Mutating a minibinder against the putative protease YdeA

The target is the putative protease YdeA, or possibly one domain of it, and the binder is a 66-residue miniprotein that meets it with two helices.

Target sequence: MPRIALALTEDFADWEPALLIAAARGYLGVDIVTASPDGAPVTSMGGLNVTPDMAYYELDPETIHALVIPGGLIWEKGAAPDFTDLVHRFRTQHRVVAGICAAASALAGTGVLNHVAHTGNSVDSHSKYESYQGAEHYRDQPQAVSDKGIITAPGSAPVTFAAEVLKALDLWGPEAEAEIAVFSAEHR

Starting binder sequence: SIEEEIQDKKDDIEDKLFFIEYSEKKLKDDKSLSEKERAQFKKNIAIVKKVIEKLIKEIEELEKQL

Backbone model:
């Protein structure tokens, strides 16, 4: 059974990972582990207090199949952690890595978007990172993009973000599709 | 195609070389790293170097099929 790590920060955007982790754990029986930079509790944008299971350095790509990074207000406050080591530890073992909103731009900063199709809030947000050389692979679209085990999304796309992570883990079947697809109905 | 597989592996090597360069610079320049953090970077560099060697051999094998 796949295991998903949720790499949380202070002020993480509650809605961005919520559908993914609820569907994965609640409907599909996926093990979800949570981490913060040093293992200390964090408070979400919505005011939820989370005591994580571990610190980032304790996350083990040998046993964890996907690393998921939500965005949040901490990037606007200039206090977001550097994800380069964590992301490359997972990519070295060919694990799924997913970033949404400001975290998609954080992935751009790690260099892992330079040769894969991807999206985010904007190409301009990614271009603020000097290590980003992937603009020719940026797709300006509202839905999540998945390529070679890397999933990226704008902060407004939690539904397709959840779907693409589950697809990359070979968890996308009739049950997963049914549980996720209903969340698109209000945008018709 | 075999050509696409070779290019994917070359791109993977480029990403890993970036990580090694980043990590070596961090070890040199960041005086705030703890002993545990420094050991983690050194371990990761060693692992990534071995993965690069494996990727090079895989590319050589794929090139024989062209």
């Amino acid at each position: 059974m796949p295991r998903i790590a949720l790499a949380l920060t202070e002020d993480f955007a509650d809605w961005e990972p919520a559908l993914l982790i609820a569907a994965a754990r609640g409907y599909l029986g996926v093990d979800i582990v949570t981490a913060s930079p040093d293992g200390a509790p964090v408070t979400s944008m919505g005011g939820l207090n989370v005591t994580p299971d571990m610190a980032y350095y304790e996350l083990d790509p040998e046993t964890i199949h996907a690393l998921v990074i939500p965005g949040g207000l901490i990037w606007e406050k200039g206090a977001a952690p550097d994800f380069t080591d964590l992301v490359h530890r997972f990519r070295t073992q060919h694990r799924v890595v997913a970033g949404i909103c400001a975290a998609a731009s954080a992935l751009a900063g790690t260099g892992v978007l330079n040769h894969v199709a991807h999206t985010g809030n904007s190409v301009d947000s990614h271009s603020k990172y000097e290590s980003y050389q992937g603009a020719e692979h940026y797709r300006d679209q509202p839905q999540a993009v998945s390529d070679k085990g890397i999933i990226t999304a704008p902060g407004s796309a939690p539904v397709t973000f959840a779907a693409e992570v589950l697809k990359a883990l070979d968890l996308w079947g009739p049950e997963a599709e049914a549980e996720i697809a209903v969340f698109s109905a209000e945008h018709r | 195609s075999i050509e696409e597989e070779i290019q994917d592996k070359k791109d993977d090597i480029e990403d890993k070389l970036f990580f090694i360069e980043y990590s070596e610079k961090k070890l040199k320049d960041d005086k705030s790293l703890s002993e545990k953090e420094r050991a983690q970077f050194k371990k990761n560099i060693a692992i990534v170097k071995k993965v690069i060697e494996k990727l090079i051999k895989e590319i050589e094998e794929l090139e024989k099929q062209l």

The site on YdeA includes the helical residues T84, D85, H88, R89, R91 and T92, along with Y57, T110 and V112 and the loop residues D82, H94, G111, H115 and K148. At the outset, binder helix 1 lays F18, F19 and Y22 on this surface and reaches target H115 and K148 with acidic side chains, while helix 2 contributes F41, N44 and V48. All structures and changes in binding described here are predictions, not measurements. Each candidate is compared with the baseline, the best design up to that point, and all mutations are in the binder.

E14R, in helix 1, is predicted to be deleterious. The original glutamate lies against target H115 and hydrogen-bonds to it, whereas the arginine candidate has no reliable pose. Reversing the charge may spoil that pairing, but there are no new contacts to check this against.

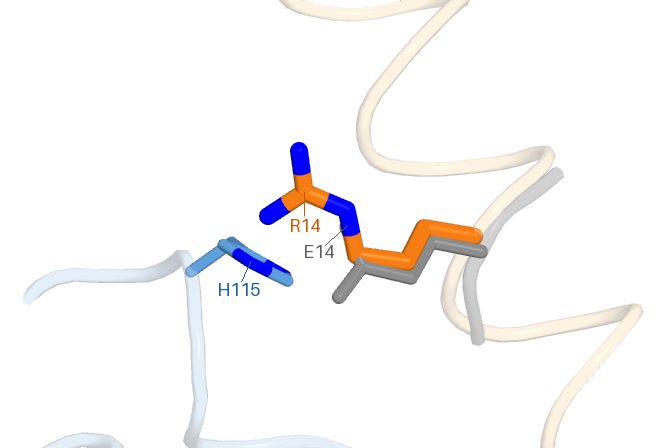
E14R beside target H115, with the old side chain in gray, the new one in orange and target residues in blue. Each close-up shows one of several predicted models, with close polar atoms joined by dashes; the text follows the consensus of the predictions, so the two can differ.

With E37M, in helix 2, the modelled interface improves greatly. Neither glutamate nor methionine makes steady contact with the target here. Elsewhere, binder Y22 gains packing against target D82 and D85, while binder F18 leaves target G111 and binder N44 loses its hydrogen bond to D85. These shifts do not explain so large a gain. M37 enters the baseline.

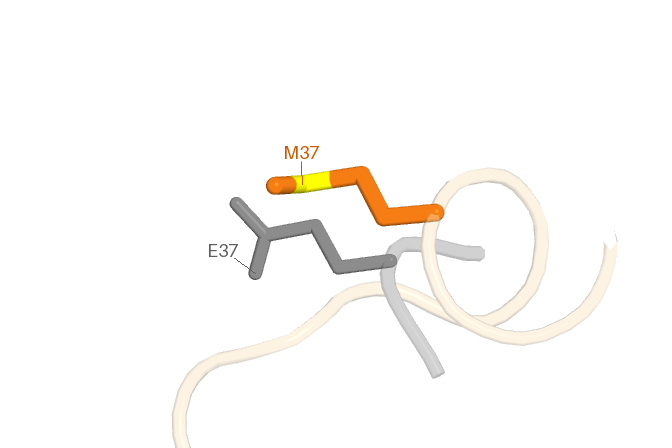
E37M, with no target residue near enough to be drawn.

F19H+M37E+K57A ranks far lower. In helix 1, F19 packs against target D85, H88 and R89; histidine keeps the latter two but meets D85 through a hydrogen bond instead. Binder positions 37 and 57 have no steady contact before or after, and binder V48 slips off target T92. The candidate both shrinks an interface ring and undoes the favorable methionine, so the blame cannot be apportioned.

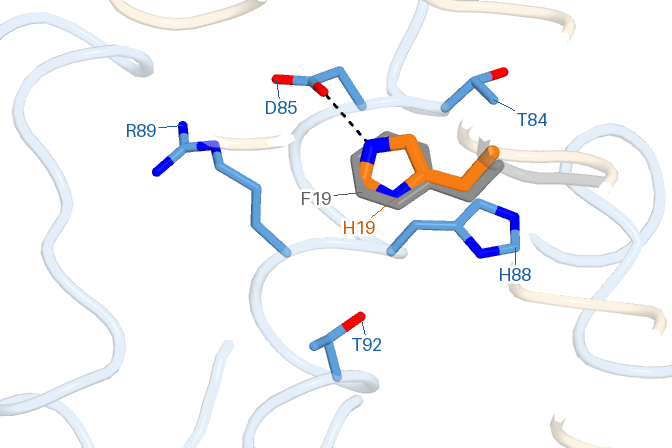
F19H among target T84, D85, H88, R89 and T92.

K16S+F19D+N44Y is predicted to be severely damaging, and yields no dependable pose. In the baseline, K16 grazes target R91 and T92, and N44 rests on target R89. Replacing the F19 ring with a small acid near target D85 is a plausible cause, although the shortened residue 16 and bulkier residue 44 could also contribute.

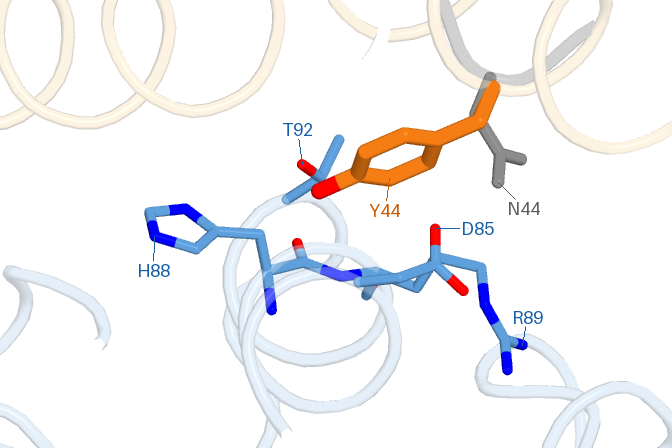
N44Y, laid onto the baseline pose, near target D85, H88, R89 and T92.

V48T, in helix 2, is superior by the score. Threonine has nearly the shape of valine and packs against the same target residue, T92. The new interactions arise on helix 1, where D12 hydrogen-bonds to target H94 and K16 to the backbone of target R91, while F18 loses target S131 and Y22 its packing on D82. A small polar side chain may let the binder settle a little differently. T48 is carried forward.

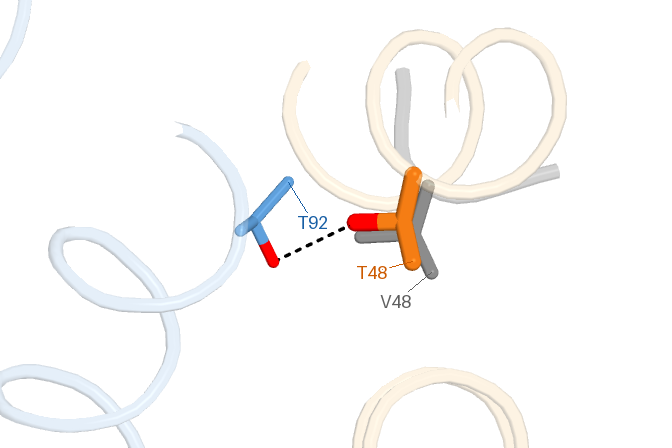
V48T next to target T92.

F19Y is predicted to be neutral. Tyrosine still packs against target D85 and H88 and adds a hydrogen bond to D85, but gives up R89. Binder K36 reaches target Y57, while the K16 bond to R91 and the T48 contact with T92 disappear. Preserving the six-membered ring probably accounts for the tolerance. The baseline keeps F19.

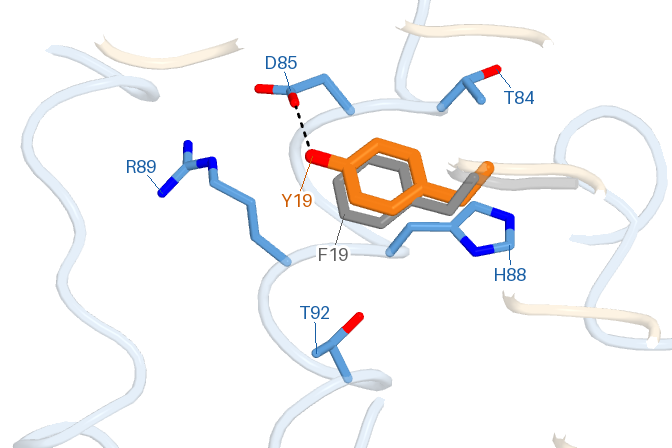
F19Y with target T84, D85, H88, R89 and T92 around it.

The modelled interface deteriorates with F41E. This helix 2 phenylalanine packs against target D85, and glutamate puts a negative charge beside that aspartate. Binder K26 picks up a salt bridge to D85, but F19 loses R89 and Y22 loses its D85 packing. Charge repulsion and the missing ring are both likely costs.

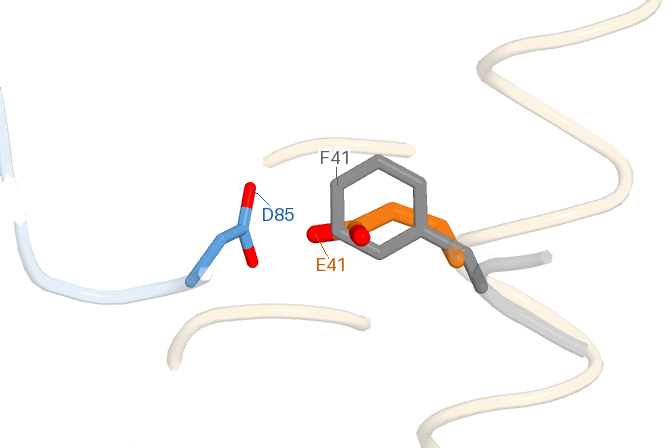
F41E beside target D85.

F19L is far inferior by the score. The packing of F19 against target D85, H88 and R89 gives way to a complex that cannot be modelled with confidence. Leucine is hydrophobic but branched and not flat, which suggests that this spot needs the face of a ring as well as nonpolar character.

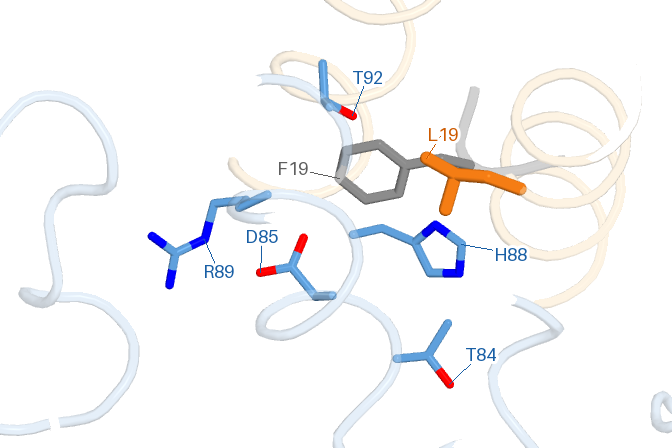
F19L amid target T84, D85, H88, R89 and T92.

D12E+K16E+F19H, all in helix 1, is predicted to be strongly deleterious. No reliable pose emerges. The mutations lengthen the acid that bonds to target H94, reverse the charge of the lysine that bonds to the R91 backbone and packs on T92, and shrink the ring lying on H88. Any of them could be responsible.

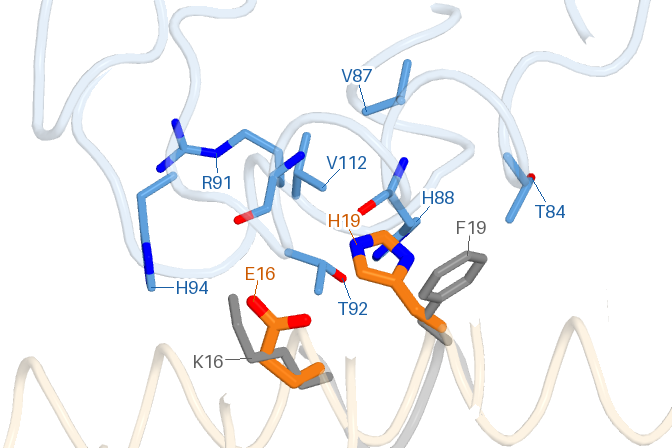
F19H and K16E, laid onto the baseline pose, near target residues including H88, R91, T92 and H94.

D11T+D15L+Q40N is predicted to be tolerated, with about the same rank. Threonine packs against target H115 as D11 does. D15 only brushes target H88, G111, V112 and H115, and leucine brushes H88 and G111. In helix 2, N40 keeps the faint contact of Q40 with target Y57 and adds one with R89. Binder F18 gains target T84 and V51 gains T92, but E14 loses its hydrogen bond to H115. Gains and losses may cancel, and none of these mutations is kept.

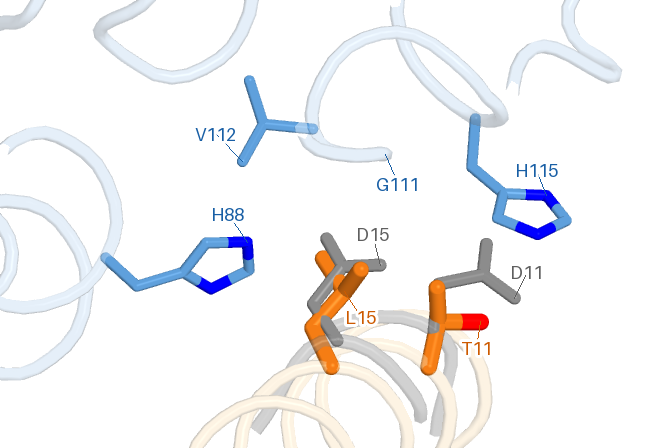
D15L and D11T near target H88, G111, V112 and H115.

E53A leaves the predicted binding essentially unchanged. This helix 2 position has no steady target contact with either side chain, and both suit a helix, so little effect is reasonable. The baseline stands.

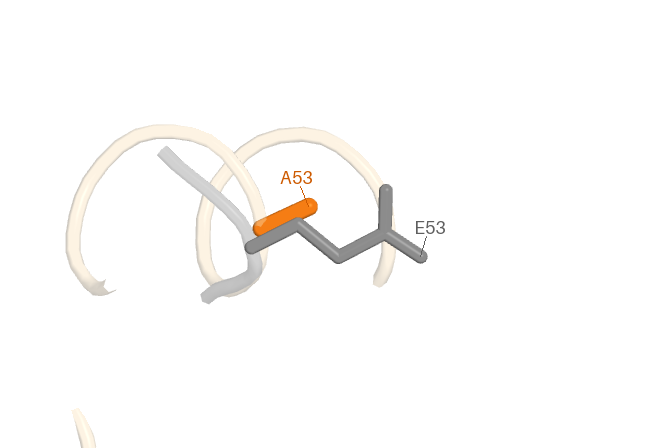
E53A, with no target residue within drawing range.

D12E+D15W+Q40N ranks much lower and has no trustworthy pose. Q40N has already appeared in a tolerated combination, so suspicion falls on helix 1. Tryptophan may be too large for the space that D15 occupies by target H88, G111 and V112, or the longer acid at 12 may miss target H94. This candidate cannot separate the two.

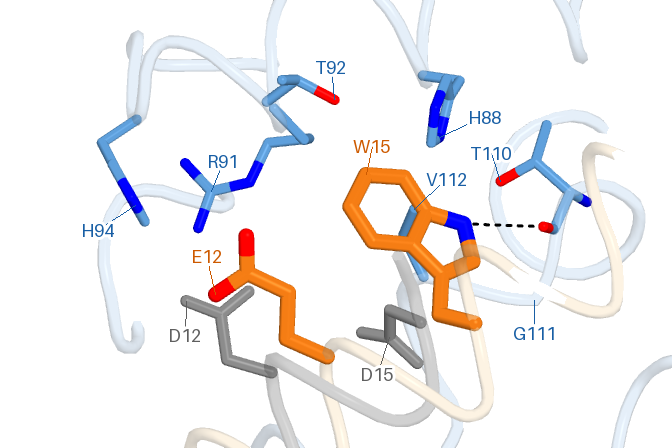
D15W and D12E, laid onto the baseline pose, near target residues including H88, H94, G111 and V112.

With E14I+D15E+F19T, the modelled interface deteriorates sharply, and the binder shifts position. I14 packs against target H115 without the former hydrogen bond, E15 forms a salt bridge with target R91, and T19 lies on R91 and T92, away from the patch F19 covers. The hydrogen bonds of binder D12 and K16 vanish. Like charges also meet, binder D8 with target D147 and binder K16 with R91. The new salt bridge appears to be poor compensation for the displaced pose.

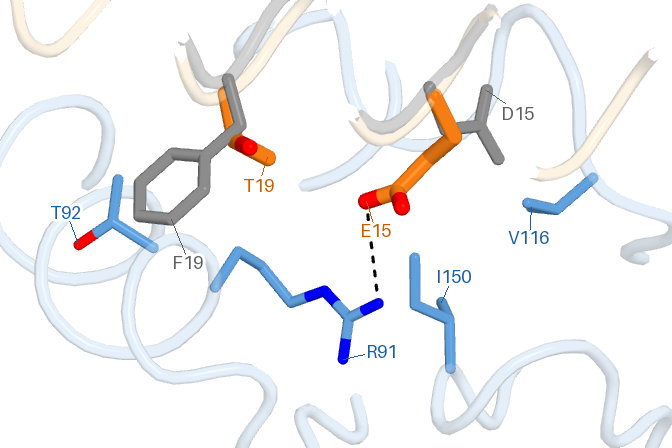
F19T and D15E, with the old binder laid onto the new pose, near target R91, T92, V116 and I150.

D11Y+K36A+Q40N is predicted to be advantageous. Tyrosine takes over the packing against target H115, offering a ring to the histidine. A36 packs against target Y57, where K36 has no steady contact, and N40 lightly touches Y57 and R89. Binder V51 replaces T48 against target T92. The gain belongs to the mutations as a group, and all three join the baseline.

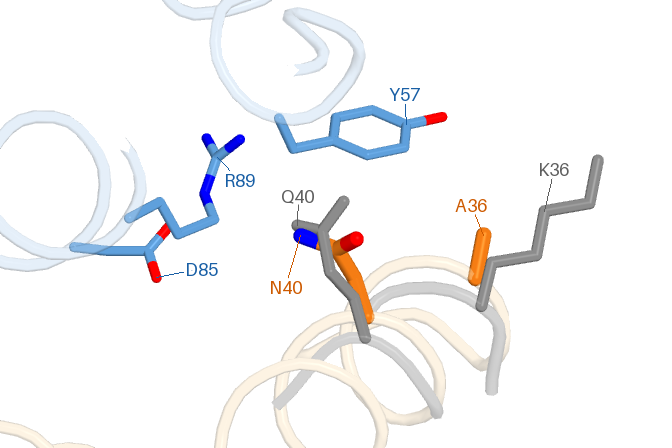
Q40N and K36A near target Y57, D85 and R89.

D12K is inferior by the score. Aspartate hydrogen-bonds to target H94, whereas lysine scarcely reaches it. Binder D8 also loses its packing on target K148, and K16 its bond to the R91 backbone. A short hydrogen-bond acceptor seems to hold this stretch of helix 1 in place better than a long, positive side chain.

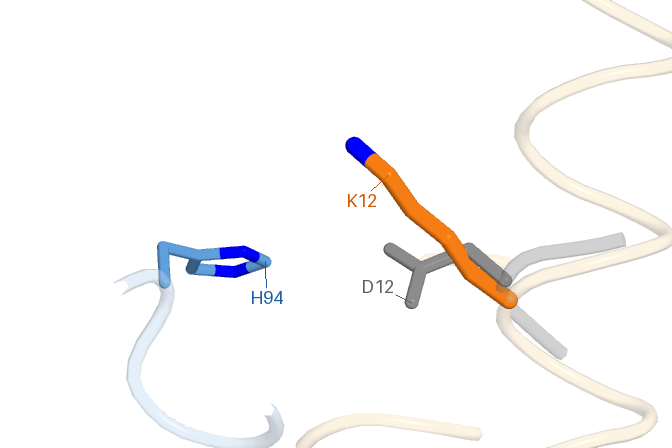
D12K next to target H94.

F19H alone is predicted to be highly damaging. Histidine again exchanges packing on target D85 for a hydrogen bond and stays against H88 and R89. Along helix 1, D8 loses its K148 packing, and D12 and K16 lose their hydrogen bonds. This mutation may therefore explain much of the decline in the earlier combinations containing it. Since tyrosine also bonds to D85 and is tolerated, the problem is probably the smaller, more polar ring.

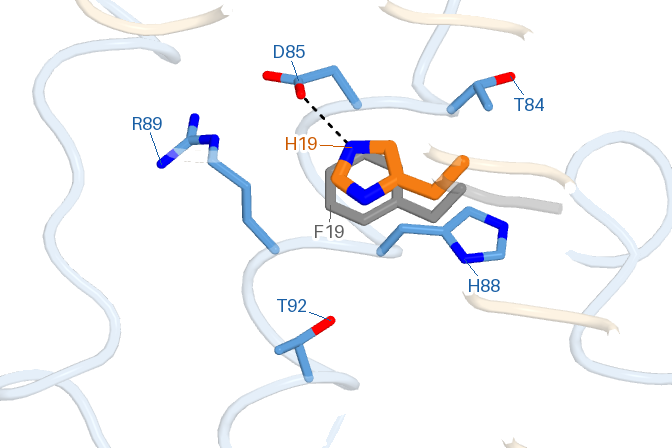
F19H surrounded by target T84, D85, H88, R89 and T92.

Y11N+F19Y+M37L ranks lower. N11 still packs against target H115, and L37 against target Y57, which M37 touches in the current baseline. Y19 again bonds to D85 and gives up R89. The D12 and K16 hydrogen bonds are lost, as is the packing of binder F18 on target H88. F19Y was neutral on an earlier baseline, which points toward positions 11 and 37 without settling the matter.

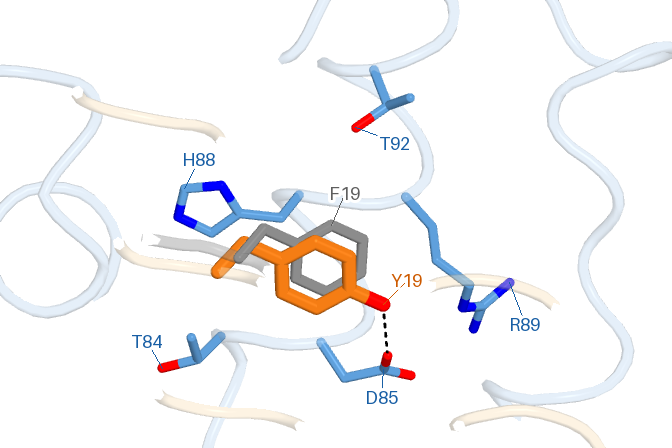
F19Y near target T84, D85, H88, R89 and T92.

Y11D, which restores the starting residue, is predicted to be deleterious. Both side chains pack against target H115, so the contact partner does not explain the difference; the broader aromatic surface probably covers the histidine better. The result indicates that Y11 contributes to the gain from D11Y+K36A+Q40N, and it stays in the baseline.

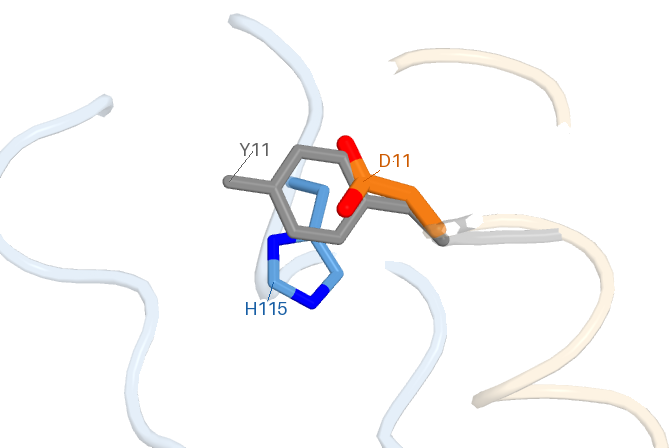
Y11D beside target H115.

The best design is thus the starting binder with D11Y+K36A+M37+N40+T48 in place, that is, the mutations D11Y, K36A, E37M, Q40N and V48T. It ranks far higher than the start, and its interface is predicted with confidence.

Final binder sequence: SIEEEIQDKKYDIEDKLFFIEYSEKKLKDDKSLSEAMRANFKKNIAITKKVIEKLIKEIEELEKQL

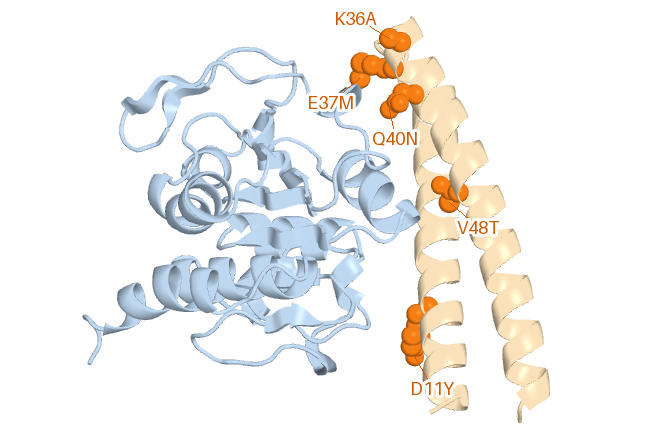
The final complex, with the target in pale blue, the binder in pale orange and the side chains that differ from the start as orange spheres.

Against YdeA, the predictions favor an aromatic cluster on the target helix bearing T84, D85, H88 and R89. Binder F19 is its most demanding tested member: tyrosine can substitute, but histidine and leucine fare very poorly, as do combinations with aspartate or threonine there. F41 is preferred to an acid beside target D85. F18 and Y22 complete the cluster, with Y22 hydrogen-bonding to target D82, though neither was mutated.

Farther along helix 1, the models favor tyrosine at 11 against target H115, aspartate at 12 for H94, and glutamate over arginine at 14. The final pose also has binder D8 in a salt bridge with target K148, and binder K16 bonded to the R91 backbone. On helix 2, methionine is strongly preferred to glutamate at 37 and ends up with A36 against target Y57. Threonine is preferred to valine at 48, although binder V51 finally supplies the contact with T92, and N44 packs against target R89.

The changes to avoid, by these predictions, are removing the six-membered ring at 19, placing an acid at 41, returning to acids at 11 or 37, and introducing positive charges at 12 or 14. A new hydrogen bond or salt bridge is not enough to favor a candidate that disturbs the aromatic packing.